# Fitting a helical minibinder to a bacterial 2Fe-2S protein

The target is a bacterial 2Fe-2S iron-sulfur cluster-binding protein: MNADLANQTLGGKVQFEKSGLEASSEGDASLLEIAEASGLTPRHGCRMGICHQCSCRKTSGTVMNRLTGNTSGPGDESIQLCISIPHGPVAIDV

The starting minibinder has 93 residues: SSLSSAEEIRNMRKFLKALIKHVDEKIEGVNEDDEEAVKKLLEEAADEAAEDAGVENADEFAKMLKESAKEVPAIVLPGIKEKKEEFEAAEAS

Modelled complex:
Amino acid sequence: MNADLANQTLGGKVQFEKSGLEASSEGDASLLEIAEASGLTPRHGCRMGICHQCSCRKTSGTVMNRLTGNTSGPGDESIQLCISIPHGPVAIDV
Amino acid sequence: SSLSSAEEIRNMRKFLKALIKHVDEKIEGVNEDDEEAVKKLLEEAADEAAEDAGVENADEFAKMLKESAKEVPAIVLPGIKEKKEEFEAAEAS
Repeated sequence: MNADLANQTLGGKVQFEKSGLEASSEGDASLLEIAEASGLTPRHGCRMGICHQCSCRKTSGTVMNRLTGNTSGPGDESIQLCISIPHGPVAIDV
Repeated sequence: SSLSSAEEIRNMRKFLKALIKHVDEKIEGVNEDDEEAVKKLLEEAADEAAEDAGVENADEFAKMLKESAKEVPAIVLPGIKEKKEEFEAAEAS
């Protein structure tokens, strides 16, 4: 099965809507790591997708779960920052 | 660390699989509503998982898991069960 979005390069522009910050990612860094590199301190715990302490709202865009390879839908949903990689442009309520 | 991001993700998966195994071995007969029993189970399983996985960074993964287990044991244990199901579904395909 070939989906054009699944074949795109990982990374993209990240809009942190609550803080008003923006970042760019071209690799496989998680959204938690990107936020921390931008000076933000989002809630987190185990950093392995188990404790749900890094869950937050994605208002738009697609992420990939770096442990399973599964991609999210493009819309408003809850995601785990610690295991989610931007897959194109994303907006996060952080 | 000299590990690439892909190697770190692979090592995290190995640690998590070992963690799931050790939790499964320990959970029989444990009262899951007893938070102190759950904390002890998780701490022991994390240490055993780090030894079993045999990967670089295993001690750091165990440390992070144990810190979460102290703070939110009632969330961490079901979270491990969820991860088990996610990995089993991925392997069945």

The site is mostly loop. One stretch of the target, G45 to H52, presents hydrophobic C46, M48, I50 and C51; another presents R66, L67 and T68, with D28 nearby. The binder's helix 1 reaches D28, R66, L67, M48 and I50, helix 3 meets C46 to M48, and helix 4 runs along G49 to H52.

All structures and binding outcomes here are computed rather than measured. Mutations are always in the binder, and each design is made from and compared with the best design so far.

## 1. R13K/E86K

R13 lies against the target's L67, while E86 grazes its N65 and T68. The pair is predicted to diminish binding. K13 keeps the L67 contact and adds a hydrogen bond to its backbone, and K86 only brushes T68. The charge reversal at 86 may outweigh that new bond.

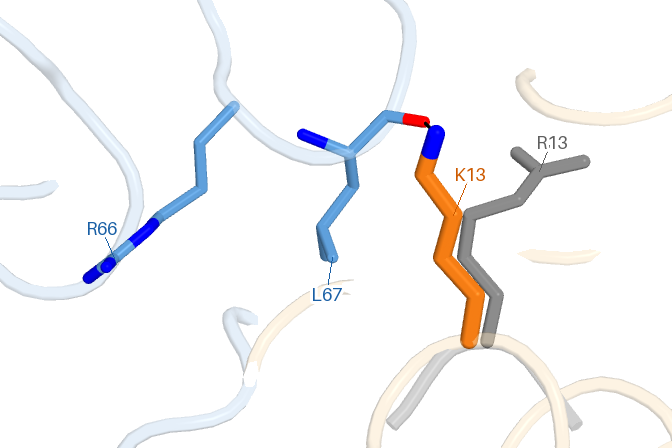
R13K near the target's R66 and L67, with the old side chain gray, the new one orange and target residues blue. In every panel, a dashed line is a polar contact in that particular model; a bond that most other predictions lack is treated as absent in the text.

## 2. A6F/I9L

In helix 1, A6 skims the target's D28 and I9 rests on its R66. This design is expected to be a weaker binder. It yields no reliable model of the complex, so the cause is unclear.

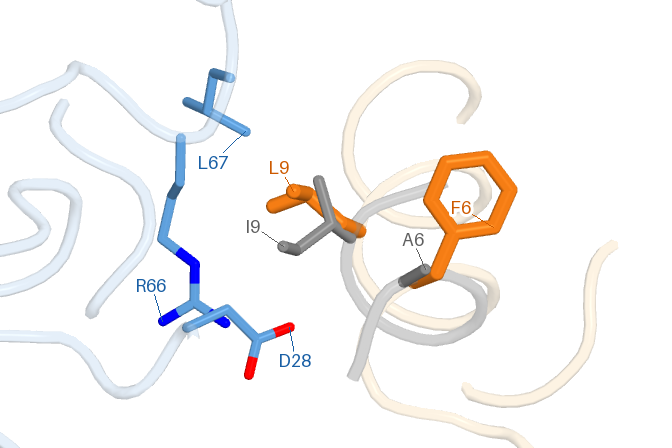
A6F/I9L with the target's D28, R66 and L67.

## 3. F61M/K83R

F61 contacts the target's M48, and K83 lies across its G49 and L67. Predicted affinity rises, making this the best design so far. M61 stays on M48, while R83 hydrogen-bonds to the target's Q80 and G49 backbone, and the binder's E86 settles against T68. Arginine's branched head can bridge separate acceptors, which may help, as may methionine's flexibility.

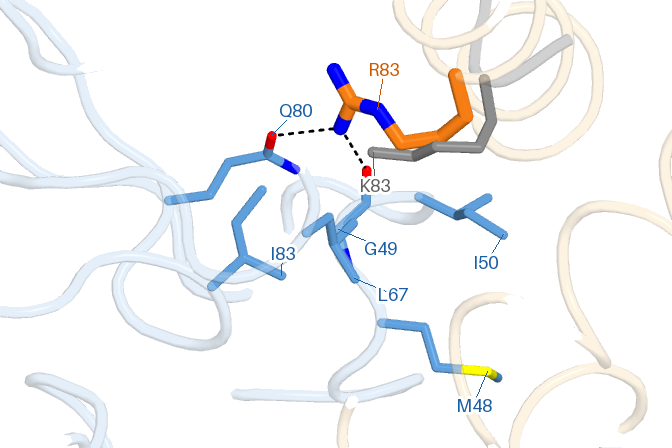
K83R with the target's G49, L67 and Q80.

## 4. M64V/V76I

M64 spans the target's C46 and R47; V76 covers its I50 and C51. The change is computed to be unfavorable. I76 keeps both partners, but V64 no longer reaches R47, and the binder's L65 leaves I50. Valine may simply be too short here.

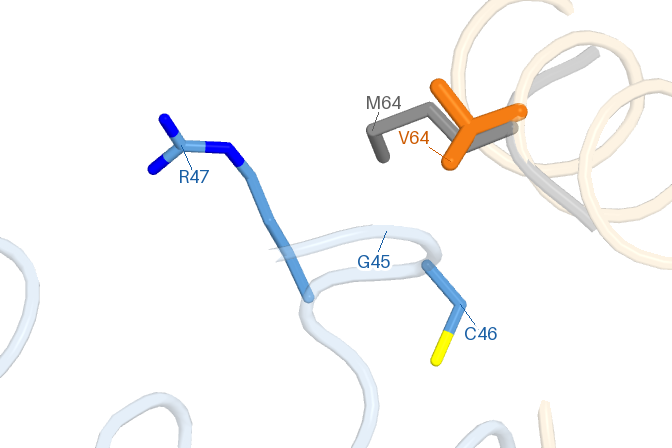
M64V with the target's G45, C46 and R47.

## 5. R83K/F87Y

R83 links the target's G49 and Q80, and F87 sits at the edge of its L67. Predicted affinity falls sharply. K83 holds the G49 backbone but loses Q80, while Y87 remains peripheral. This fits a preference for arginine, though the added tyrosine hydroxyl could also be costly.

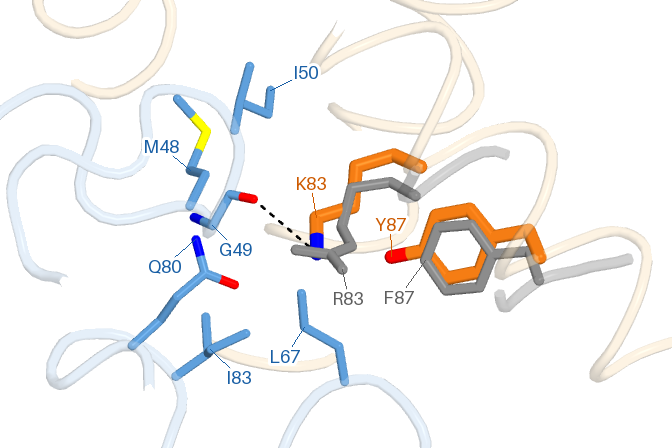
R83K/F87Y with the target's G49, L67 and Q80.

## 6. L16F/E71F

L16 nestles among the target's M48, I50 and L67, whereas E71 hardly reaches its Q53. The result is expected to be a much weaker binder, and its placement on the target is uncertain. A rigid ring at 16 may not fit where leucine does, but that cannot be separated from the effect of F71.

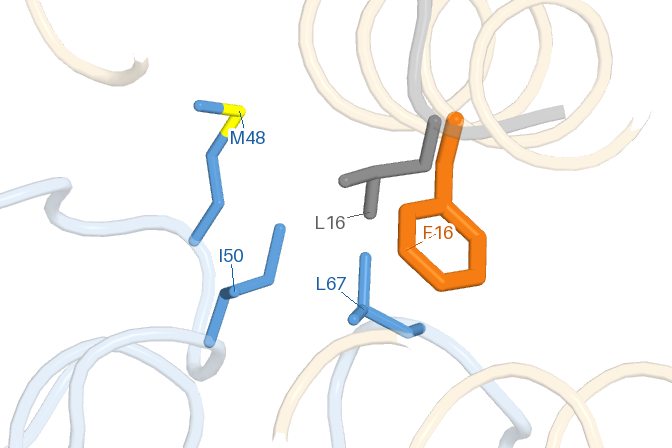
L16F with the target's M48, I50 and L67.

## 7. M64Q/V76I

The starting point is again M64 on the target's C46 and R47, and V76 on its I50 and C51. These mutations are predicted to diminish binding greatly. Both keep their partners, yet the binder's R13 leaves L67 and its L65 leaves I50. Design 4 shares V76I, so the steeper drop points to glutamine, whose amide probably suits this spot less than a nonpolar group.

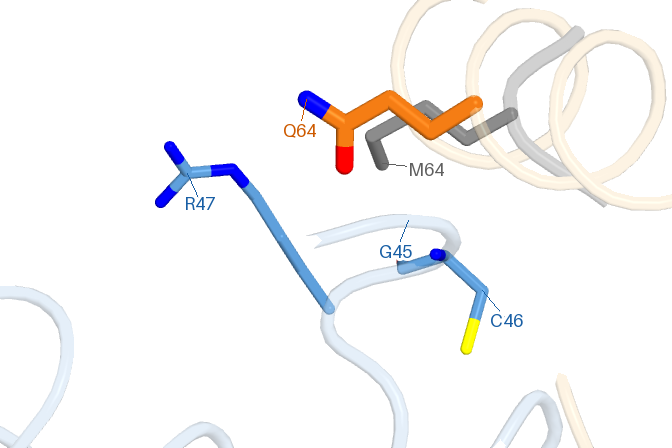
M64Q with the target's G45, C46 and R47.

## 8. M61F/S68L

M61 touches the target's M48, and S68 hydrogen-bonds to its C46 backbone. Predicted affinity falls. F61 still meets M48 and L68 trades the bond for nonpolar contact with C46, while the binder's M64 loses R47 and its R13 loses L67. Either bulkier residue could be nudging the helices out of position.

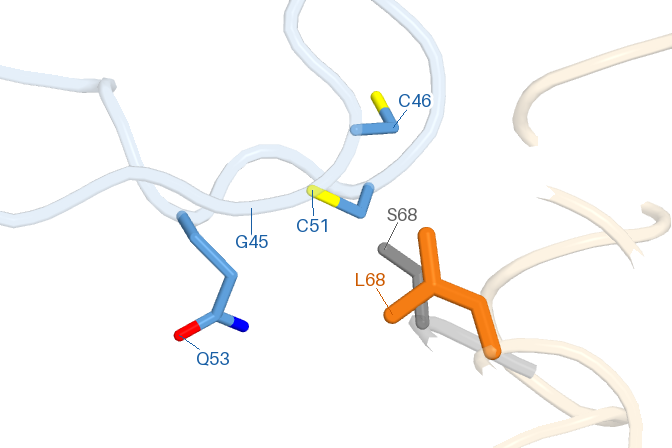
S68L with the target's G45, C46 and C51.

## 9. S5Y/F15L

S5 hydrogen-bonds to the target's D28, and F15 leans on its M48. The combination is computed to be unfavorable. Y5 lies over D28 and A29 without that bond, L15 offers M48 a smaller surface, and the binder's L65 slips off I50. Reduced cover of M48 is one plausible cost.

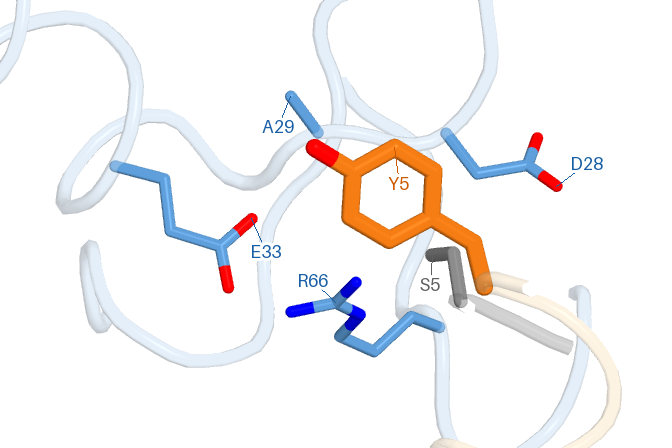
S5Y with the target's D28 and A29.

## 10. G79A/R83M

G79 passes close to the target's I50, and R83 bonds to its G49 and Q80. A large drop in affinity is predicted. A79 and M83 both contact I50, but the binder's V76 and I80 lose it, and E82 lets go of the target's H52. Methionine cannot replace arginine's bonds, and the new methyl at 79 may push helix 4 away.

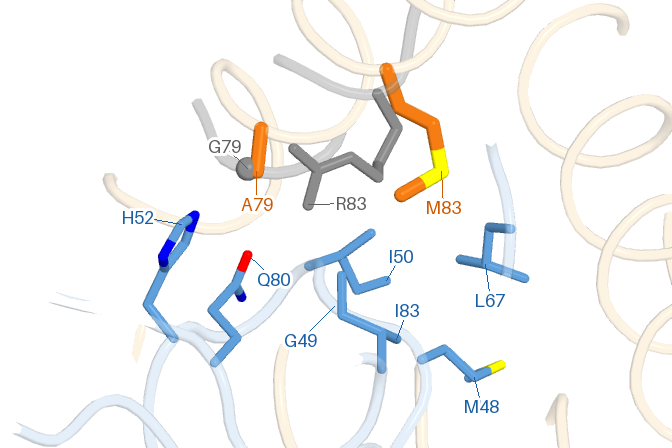
G79A/R83M with the target's G49, I50, H52 and Q80.

## 11. V76F/E82D

V76 sits over the target's I50 and C51, and E82 hydrogen-bonds to its H52. A weaker binder is expected. F76 reaches C46 as well, but the shorter D82 loses the H52 bond. The binder's L16 also leaves I50 and S68 loses its bond to C46, suggesting that the ring crowds its neighbors.

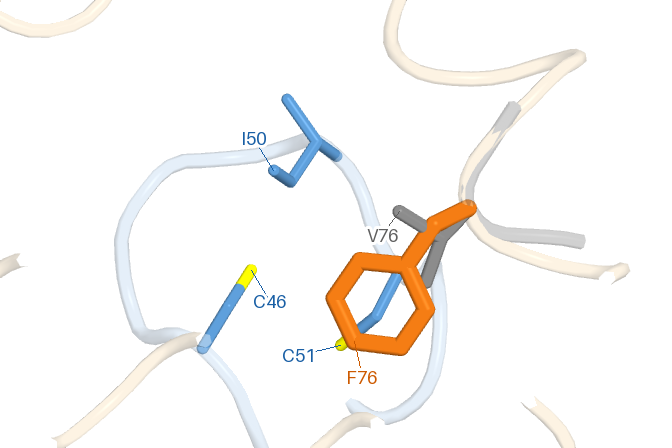
V76F with the target's C46, I50 and C51.

## 12. I9T/M64L

I9 lies against the target's R66, and M64 against its C46 and R47. The pair is predicted to boost binding and is carried forward. T9 keeps isoleucine's branched shape while adding a hydrogen bond to R66, which also gains a salt bridge from the binder's E8 and contact with M12. L64 preserves methionine's contacts. Better engagement of R66 is a likely explanation, though neither mutation is tested alone.

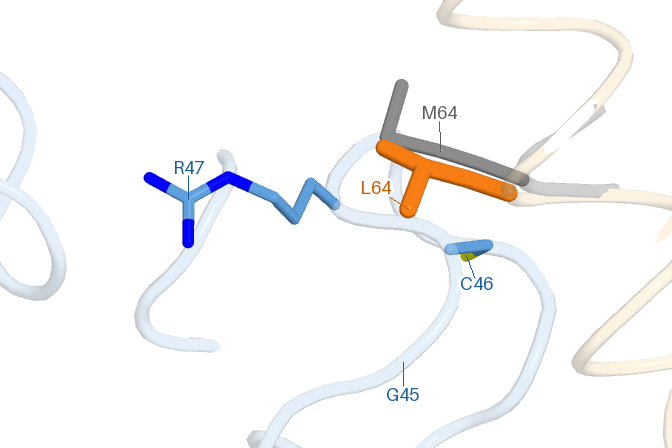
M64L with the target's G45, C46 and R47.

## 13. E8N/E86N

E8 pairs with the target's R66 but lies near its like-charged E33; E86 now hydrogen-bonds to the target's N65 and touches T68. Neutralizing both is computed to be unfavorable. The shorter asparagines make only glancing contacts. Losing the salt bridge and the N65 bond apparently costs more than relieving the repulsion gains.

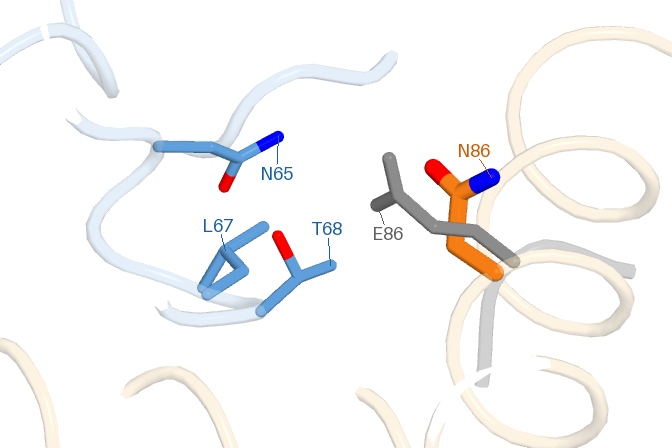
E86N with the target's N65 and T68.

## 14. L64M/R83I

L64 covers the target's C46 and R47, and R83 now bonds only to its G49 backbone. Predicted affinity declines. M64 keeps the same partners, but I83 scarcely reaches the target, and the binder's E86 loses N65 and T68. The loss of polar anchoring along helix 4 seems the likelier cause.

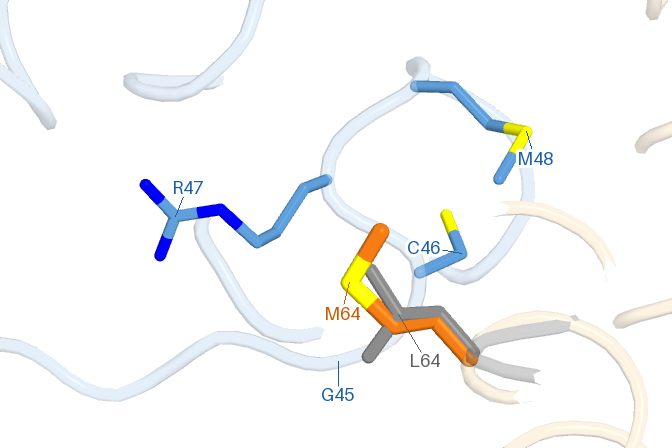
L64M with the target's C46, R47 and M48.

## 15. M61F/R83L

M61 rests on the target's M48, with R83 holding its G49 backbone. This version is expected to bind more weakly. F61 retains M48 and L83 finds I50, but the binder's E8 and M12 disengage from R66, and E86 loses its N65 bond. Again, nonpolar contact at 83 appears not to replace arginine's hydrogen bonding, although F61 may contribute.

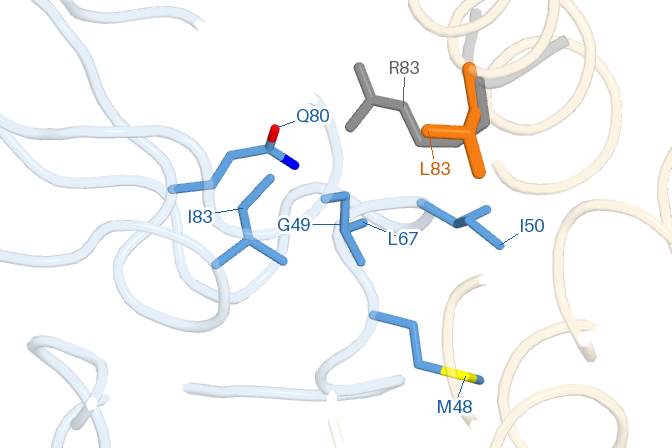
R83L with the target's G49, I50 and L67.

## 16. M12Q/G79D

M12 fits among the target's M48, R66 and L67, and G79 just skirts its I50. The mutations are predicted to diminish binding severely, and no dependable binding arrangement emerges. Both put polar groups beside hydrophobic target residues, where shedding water would probably be costly.

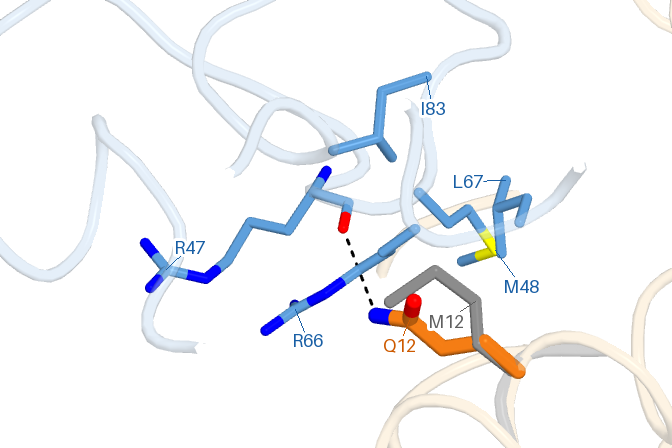
M12Q with the target's M48, R66 and L67.

## 17. S5P/S68V

S5 hydrogen-bonds to the target's D28 and, through its backbone, to R66; S68 bonds to the target's C46 backbone. Predicted affinity rises, and this becomes the best design so far. Both side-chain bonds go, but P5 keeps the D28 contact and the backbone bond, while V68 fits against G45, C46 and C51. Proline may steady the start of helix 1, and compact valine may suit the cysteine loop better than the leucine of design 8.

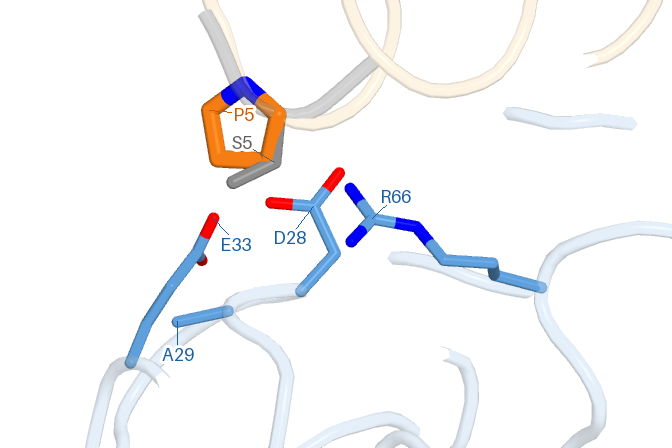
S5P with the target's D28 and R66.

## 18. P5N/M12E

P5 touches the target's D28 and bonds through its backbone to R66, while M12 contacts the target's M48, R66 and L67. The change is computed to be strongly unfavorable. N5 hydrogen-bonds to D28 and E12 forms a salt bridge with R66, but R66 loses its bonds to the binder's positions 5 and 9. A carboxylate against M48 and L67 probably costs more than the salt bridge returns.

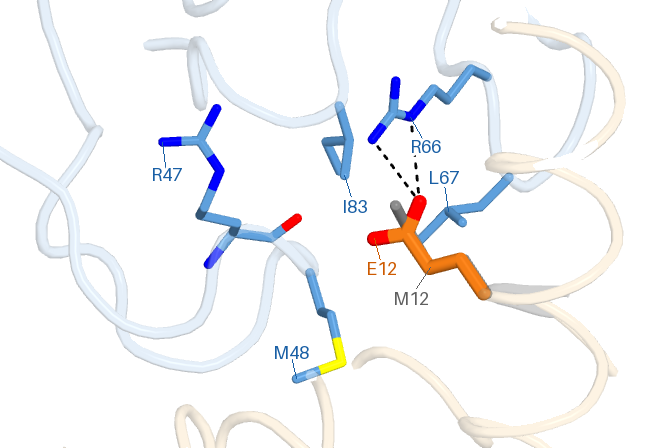
M12E with the target's M48, R66 and L67.

## 19. T9W/L16W

T9 hydrogen-bonds to the target's R66, and L16 sits among its M48, I50 and L67. Predicted affinity falls steeply. W9 spreads from the target's D28 to its I83, and the tryptophans bond to the D28 and M48 backbones, respectively. However, R66 loses its bonds to positions 5 and 9 and its contact with M12, and lies near the binder's positive R13. The rings probably disturb a fit that smaller residues allow.

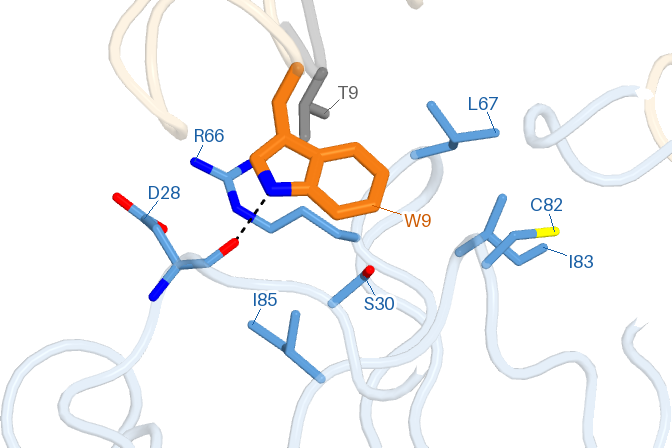
T9W with the target's D28, S30, R66, L67 and I83.

## The final design and what the target wants

The best overall is design 17, carrying S5P/I9T/F61M/M64L/S68V/K83R: SSLSPAEETRNMRKFLKALIKHVDEKIEGVNEDDEEAVKKLLEEAADEAAEDAGVENADEMAKLLKEVAKEVPAIVLPGIKERKEEFEAAEAS

It is expected to be a much stronger binder than the start, and its interface is modelled with confidence.

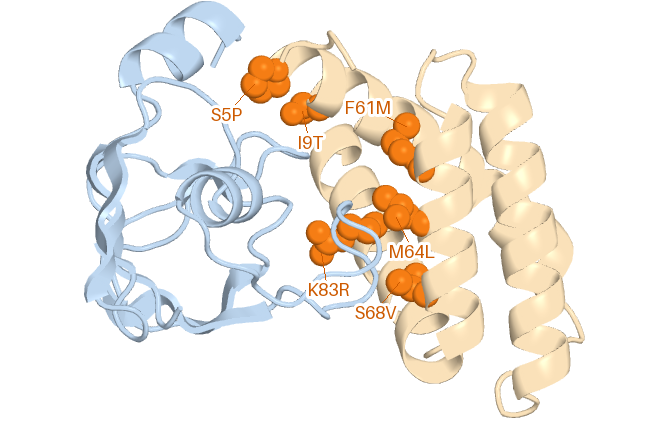
The final complex, with the target pale blue, the binder pale orange and side chains that differ from the start as orange spheres.

The predictions favor a nonpolar core of mostly medium-sized side chains. The binder's M12, F15, L16 and M61 surround the target's M48, with M12 and L16 also covering L67. Its L64 and V68 fit the loop around C46, and its I75, V76 and I80 cover I50 and C51.

Around that core, they favor polar partners of the right reach: threonine at 9 and the backbone of P5 for the target's R66, and glutamates at 82 and 86 for its H52 and N65. Arginine is the favored residue at 83, with every design replacing it predicted to be weaker, although its earlier bonds to G49 and Q80 are not evident in the final model.

They argue against polar residues at binder positions 12 and 64, aromatic rings at 9, 16 and 76, enlarging G79, and shortening or reversing the interface glutamates. Because mutations came in pairs, these preferences remain inferences, but added contacts are repeatedly predicted not to pay when existing ones are displaced.